# Designing a minibinder for a mycobacterial ANTAR domain

A phenylalanine with its broad aromatic ring lies among smaller hydrophobic and charged neighbors in a mostly helical site on the target, an ANTAR domain-containing protein from Mycobacteriaceae. Variants of an 87-residue minibinder were modelled against this protein, each compared with the working design, the best one so far. All structures and binding outcomes here were computed, and none was measured.

Target sequence: MVLSLLTGSDGPVSSSLSARSLDIAKGVLIVLRGCDAAAAFDELVAASRRHRLPIFTLADALVAVAAGGTRRAAHLSAQVARAVEQEWGPLLAPRGATDTGDGLAE

Starting binder: SEERELFDEVVRALRENGFDVTRDAYFYDDDKDYLLFSLEIDGHDVLVLVPASDARSLRSVVKRIVREAAKEYPDLSPLPDYIPFAV

Structure prediction before any mutation:
Amino acid sequence: MVLSLLTGSDGPVSSSLSARSLDIAKGVLIVLRGCDAAAAFDELVAASRRHRLPIFTLADALVAVAAGGTRRAAHLSAQVARAVEQEWGPLLAPRGATDTGDGLAE
Amino acid sequence: SEERELFDEVVRALRENGFDVTRDAYFYDDDKDYLLFSLEIDGHDVLVLVPASDARSLRSVVKRIVREAAKEYPDLSPLPDYIPFAV
């Protein structure tokens, strides 16, 4: 839907699009880790510093992987994709994919 | 907004002091009352968090950004040599 009307999609988006991506990424981590928002924020900051990648780039990438798996993340640079995999791969490792191989009673 | 205006002035101050700021974005976290600056300075990704209580002036914010960048990228540049704090 055209929620962001004209502001988020085409503007010098400095804070609005970036803020949304960061907030969504925090939500992803809250669910995956069972942590609170402050801890999720700290984790994103630490990941950005560890990989020397922009925090908004990592946040956007995390959201893309979480939302669509490898399909939605296909446009990420190899460096960014590797960083997401290193930081969150085990958590994001397709829980749907793992539900097939373990012999668990689903 | 006041945060947007401060951020714009911070970027301007960095550029006036010879830094190549090529990407700029900020985020204000209402819950923790933090200003987050995501910058690319001379080709390096710099992330600085400033508690709003410490962001009382352009000077204090610029000083913190320079200090934090120098800690994260000691070989980035002689940041102290490039920013005589005149602002």
């Amino acid at each position: 839907m055209v929620l962001s009307l004209l502001t988020g999609s085409d503007g010098p988006v400095s804070s609005s699009l970036s803020a949304r991506s960061l907030d969504i990424a925090k939500g992803v981590l809250i669910v995956l880790r069972g942590c609170d928002a402050a801890a999720a924020f700290d984790e994103l900051v630490a990941a950005s510093r560890r990989h020397r990648l922009p925090i908004f780039t990592l946040a956007d990438a995390l959201v893309a992987v979480a939302a669509g798996g490898t399909r939605r993340a296909a446009h990420l640079s190899a460096q960014v994709a590797r960083a997401v995999e290193q930081e969150w791969g085990p958590l994001l490792a397709p829980r749907g994919a793992t539900d097939t191989g373990d012999g668990l009673a689903e | 907004s006041e945060e947007r205006e401060l951020f714009d002035e911070v970027v301007r101050a960095l550029r006036e002091n010879g830094f190549d700021v090529t990407r700029d974005a900020y985020f204000y976290d209402d819950d923790k009352d933090y200003l987050l600056f995501s910058l690319e300075i001379d080709g390096h990704d710099v992330l600085v968090l400033v508690p709003a209580s410490d962001a009382r002036s352009l000077r204090s914010v610029v000083k913190r950004i320079v200090r934090e960048a120098a800690k994260e990228y000691p070989d980035l540049s002689p940041l102290p040599d490039y920013i005589p704090f005149a602002v």

Mutations always refer to the binder. The starting design had no reliably modelled placement on the target, so none of its residues had assignable contacts.

## 1. F27->W

The first variant enlarged F27, in the binder's first strand, to tryptophan. Predicted binding was essentially unchanged, and the starting design was retained. The larger ring did not settle the binder into a defined position.

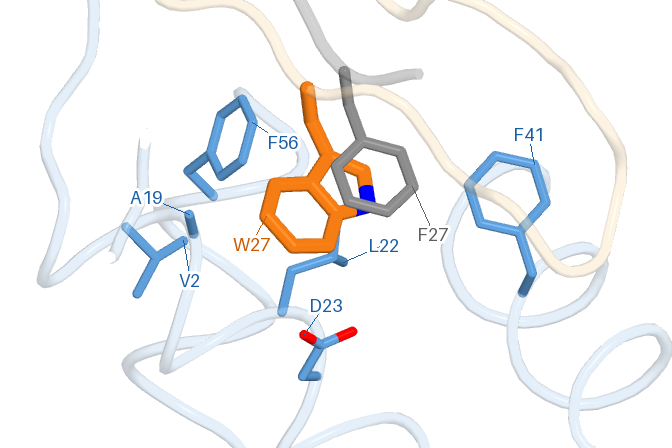
F27->W is shown with target residues including A19, L22, F41 and F56, with the old side chain gray, the new one orange and the target's residues blue. In every panel, a dashed line is a polar contact in that particular model; the discussion ignores those that don't recur across predictions.

## 2. R4->L, L36->W, D45->Y, Y73->E

These mutations fell in the first helix, second strand, third strand and a loop, respectively, where no contacts were known. Together they were computed to be unfavorable and were dropped. The binder's position remained uncertain, leaving no contacts to explain the decline.

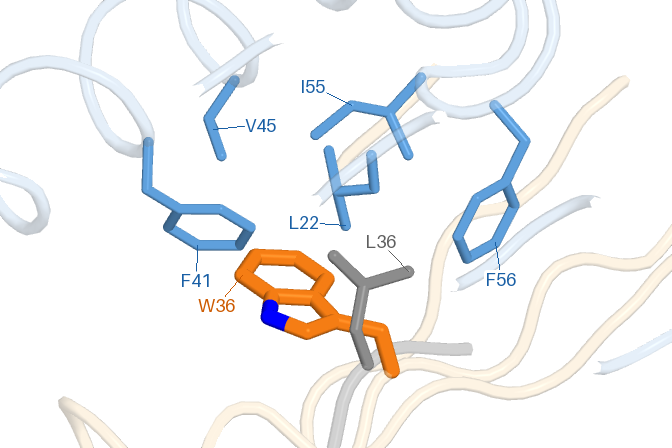
L36->W is shown with target L22, F41, V45, I55 and F56.

## 3. F27->V, D29->Y

In the still unplaced first strand, F27 shrank to valine and D29 traded its charge for an aromatic ring. The pair was predicted to impair binding and was discarded. No dependable interface emerged, and the effects of the two could not be separated.

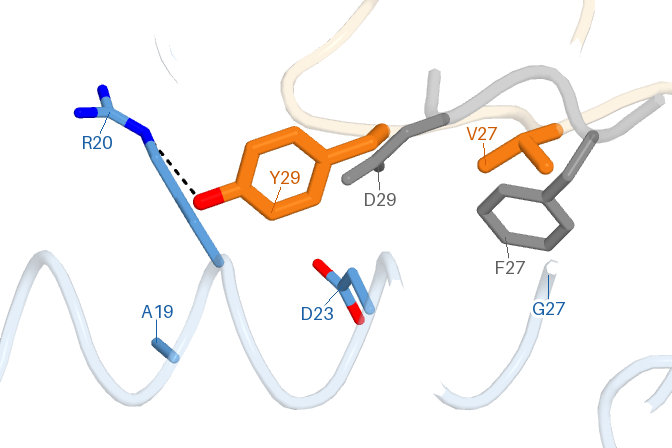
F27->V and D29->Y are shown with target A19, R20, D23 and G27.

## 4. F27->L, S38->K, D45->L, L49->M

This variant altered all three strands, removing a ring at 27, adding a positive charge at 38, removing a negative one at 45 and placing a flexible methionine at 49. None of the old residues had a known partner. The set was computed to be unfavorable and was not kept. The complex again lacked a trustworthy arrangement.

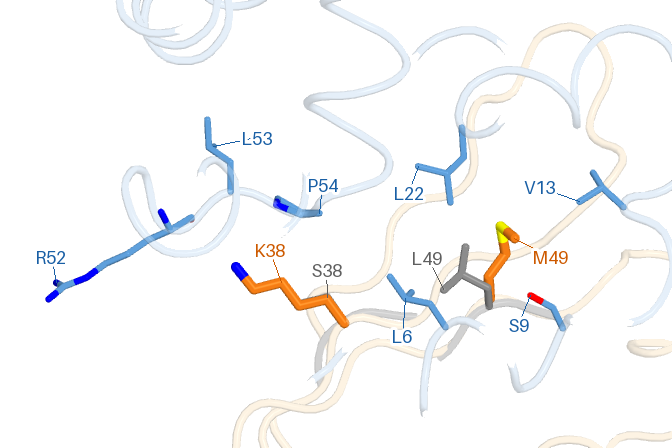
L49->M and S38->K are shown with target residues including L22, R52, L53 and P54.

## 5. D29->P, K32->E, L36->M, L47->T

Proline entered the first strand, a loop charge was reversed, and leucines in the second and third strands were replaced, all at positions without established contacts. The combination was predicted to impair binding, so the starting design stayed. Docking was still unresolved. Proline cannot donate a backbone hydrogen bond and may have disturbed the sheet, but it was not tested alone.

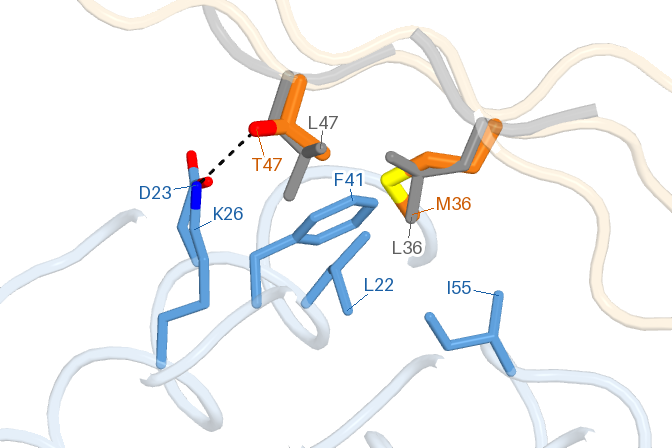
L47->T and L36->M are shown with target L22, D23, K26, F41 and I55.

## 6. L36->E

Second-strand L36, with no identified partner, became a negatively charged glutamate. This was computed to be unfavorable and was set aside. Although the binder could not be placed, the result suggested that the position suited a hydrophobic side chain better than an acidic one.

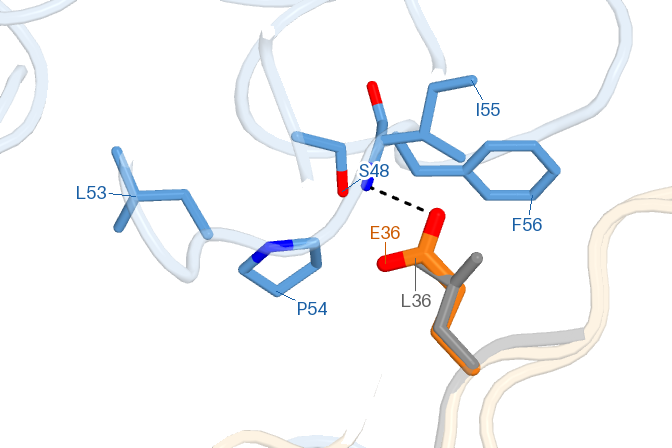
L36->E is shown with target S48, L53, P54, I55 and F56.

## 7. F27->Y

The ring of F27, which had no assigned contacts, received a hydroxyl group. This mutation was predicted to improve binding greatly, and the variant became the working design.

The binder now adopted a well-defined position. Y27 lay against target A19, L22, D23, F41 and F56 and formed hydrogen bonds with target D23 and K26. Tyrosine probably suited this spot because its ring could cover hydrophobic surface while its hydroxyl reached polar side chains. Phenylalanine, valine and leucine lack such a polar group, and tryptophan has a different shape and holds its donor elsewhere.

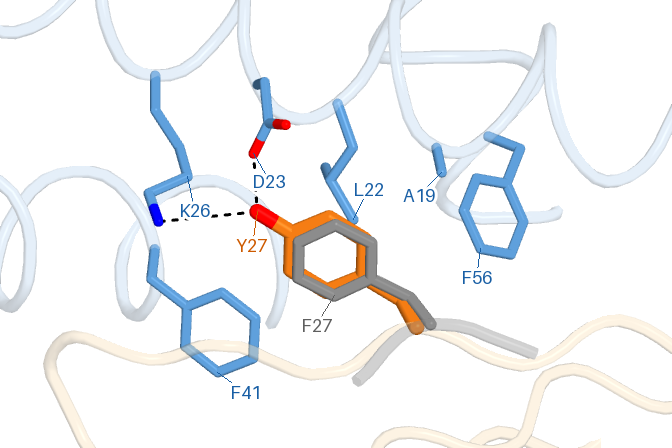
F27->Y is shown with target A19, L22, D23, K26, F41 and F56.

## 8. P84->S

P84, in a loop near the binder's C terminus, made no persistent contact with the target. Replacing it with serine was computed to be roughly neutral, and proline was retained. Serine also stayed clear of the interface, which probably explained the indifference.

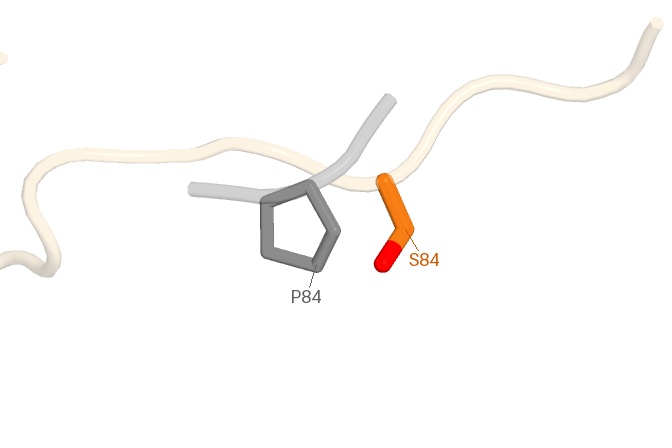
P84->S is shown, with no target residue near enough to draw.

## 9. R23->E, A25->G, D29->E, V48->I

In the first strand, R23 had rested on target P54 and A25 on target F56, while D29 formed a salt bridge with target K26 and lay against F41. Third-strand V48 had no lasting contact. Mutating all four was predicted to impair binding severely, and the variant was dropped. The binder lost its defined placement. Several contacting residues had changed at once, so the cause was ambiguous.

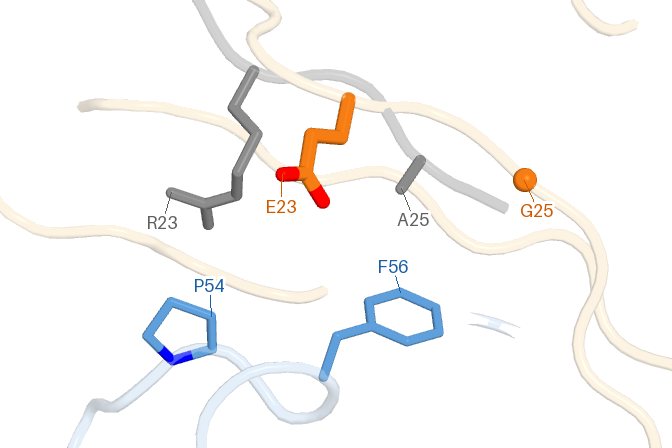
R23->E and A25->G are shown with target P54 and F56.

## 10. R4->E, D29->E

R4, in the first helix, only grazed target G11, whereas D29 engaged target K26 and F41. Changing both to glutamate was computed to be strongly unfavorable, and neither was adopted here. The modelled interface again became unreliable. Glutamate keeps the charge of aspartate but is one methylene longer, which may have spoiled the fit beside target K26, although the charge reversal at 4 could also have contributed.

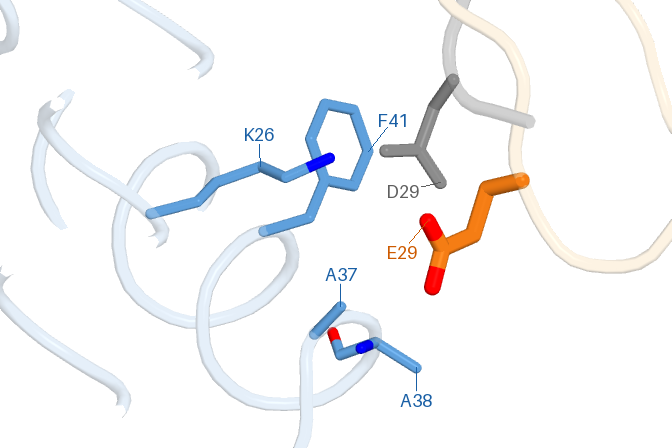
D29->E is shown with target K26, A37, A38 and F41.

## 11. L36->K

Second-strand L36 had nestled against target F41, I55 and F56. Lysine in its place was predicted to impair binding sharply and was rejected. The binder no longer docked convincingly. Burying a charge against these hydrophobic residues was the likely cost, consistent with the earlier glutamate result. Tryptophan and methionine had appeared here only in unfavorable combinations, so their own effects remained unknown.

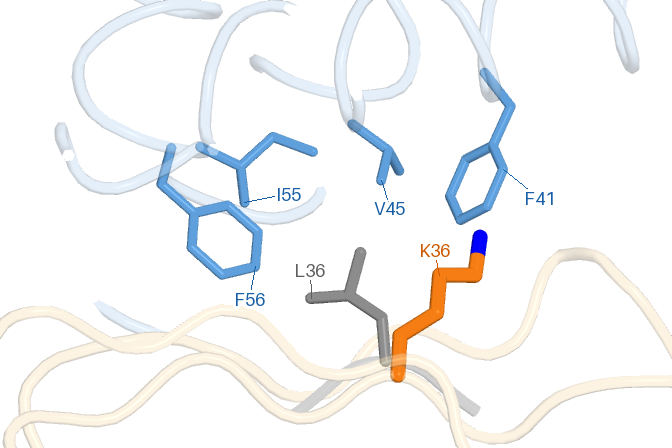
L36->K is shown with target F41, V45, I55 and F56.

## 12. R4->E, D24->L, A25->G, Y82->F

Before these mutations, R4 brushed target G11 and A25 rested on target F56, while first-strand D24 and loop residue Y82 had no stable contacts. The four together were computed to be favorable and were carried into the working design.

L24 now sat against target P54, and binder D45 gained contact with target R52. E4 just reached target S15, G25 kept only a faint contact with target F56, and F82 stayed off the interface. Leucine against the nonpolar proline ring was a plausible source of the gain, but no variant isolated it.

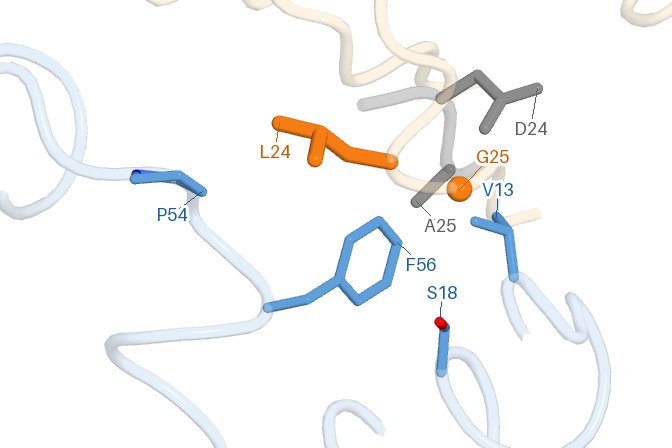
D24->L and A25->G are shown with target V13, S18, P54 and F56.

## 13. V10->A, D29->E

V10, in the first helix, had no regular target contact, and D29 still paired with target K26 and lay against F41. Shortening the former and lengthening the latter was predicted to impair binding greatly, so the working design stood. Its defined docking was lost in the variant. Every variant carrying D29->E had now fared this way, whereas R4->E and A25->G had been tolerated in its absence. That pointed to a need for the shorter acid, though D29->E was never tried alone.

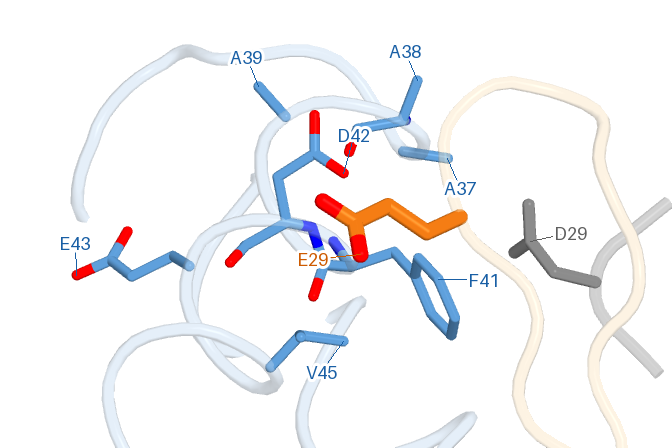
D29->E is shown with target residues including A38, F41, D42 and V45.

## 14. Y26->H

Binder Y26, in the first strand, had leaned on target S15. Histidine there left predicted binding about the same and was not kept. The smaller ring only skimmed target S15 and F56, suggesting that close packing at this position contributed little.

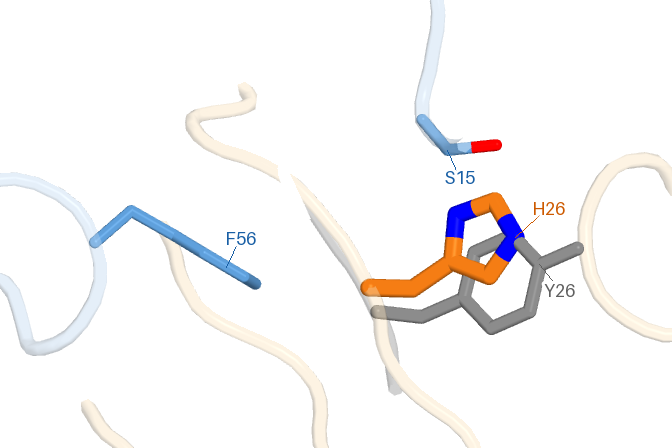
Y26->H is shown with target S15 and F56.

## 15. Y27->W, Y73->Q

Y27 had packed among target A19, L22, D23, F41 and F56, with hydrogen bonds to D23 and K26, and loop residue Y73 had rested on target R52. The double mutation was computed to be highly unfavorable and was discarded.

W27 lay against target A19, L22, K26 and F41, but the hydrogen bonds and the packing with D23 and F56 were gone. Q73 no longer held target R52. Either loss could have mattered, though tryptophan's earlier failure to anchor the binder supported a specific role for the tyrosine hydroxyl at 27.

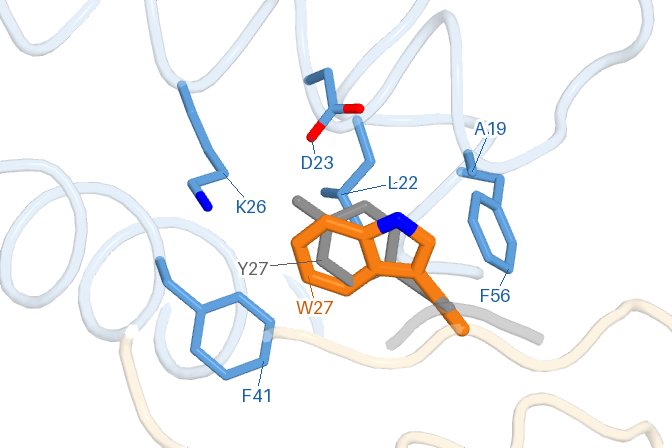
Y27->W is shown with target A19, L22, D23, K26, F41 and F56.

## 16. E5->R, V10->A

Neither E5 nor V10, both in the first helix, made sustained contact with the target. Reversing the charge of one and trimming the other was predicted to improve binding, and both mutations were kept.

R5 and A10 also stayed off the target, but E68, in the binder's second helix, gained a salt bridge with target R49. The effect may have been indirect, as the mutated residues' contacts did not explain it. The tolerance of A10 here cast further suspicion on D29->E in variant 13.

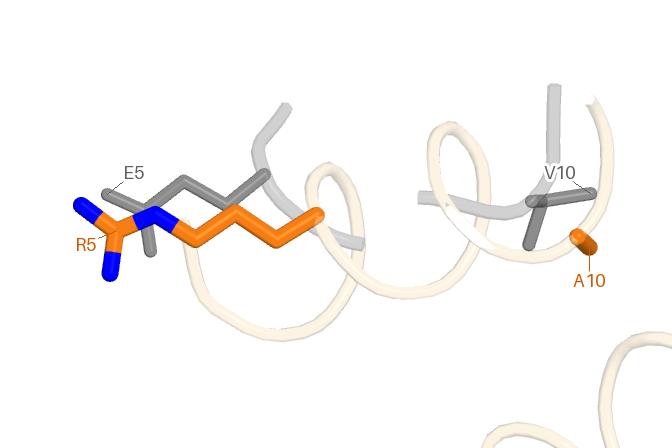
E5->R and V10->A are shown, with no target residue near enough to draw.

## What the target wants from a binder

Variant 16 was the best design overall, carrying R4->E, E5->R, V10->A, D24->L, A25->G, F27->Y and Y82->F. Its predicted binding was far better than that of the start, and its interface was modelled with confidence.

Final binder: SEEERLFDEAVRALRENGFDVTRLGYYYDDDKDYLLFSLEIDGHDVLVLVPASDARSLRSVVKRIVREAAKEYPDLSPLPDFIPFAV

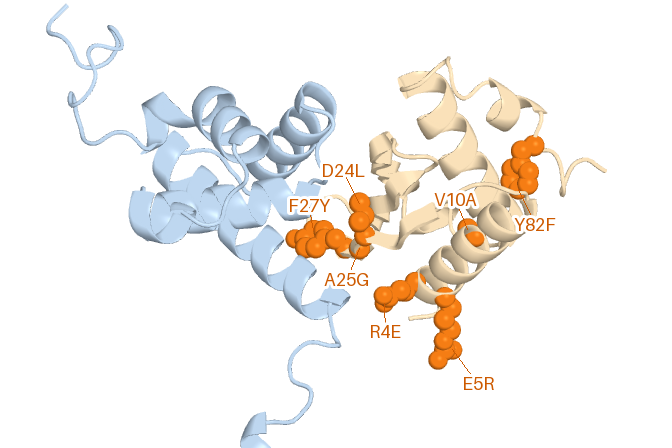
The final complex is shown with the target pale blue, the binder pale orange and side chains that differ from the start as orange spheres.

The predictions favored a hydrophobic sheet face with polar partners at its edges. The clearest preferences were tyrosine at binder position 27, covering target A19, L22, F41 and F56 while hydrogen bonding to D23 and K26, and a hydrophobic residue such as leucine at 36, against target F41, I55 and F56. Less directly, they favored a short aspartate at 29 beside target K26.

Other modelled contacts were not tested individually. Binder L24, L47 and L49 covered target P54, V45, I55 and F41, with L47 also making a backbone hydrogen bond to target R49. Binder S38 met target F56, and binder D45 and Y73 lay against target R52. Salt bridges joined binder D31 to target K26, binder K32 to target D42, and binder E68 to target R49.

The predictions argued against either charge at binder position 36, against phenylalanine or tryptophan in place of Y27, and probably against lengthening D29 to glutamate.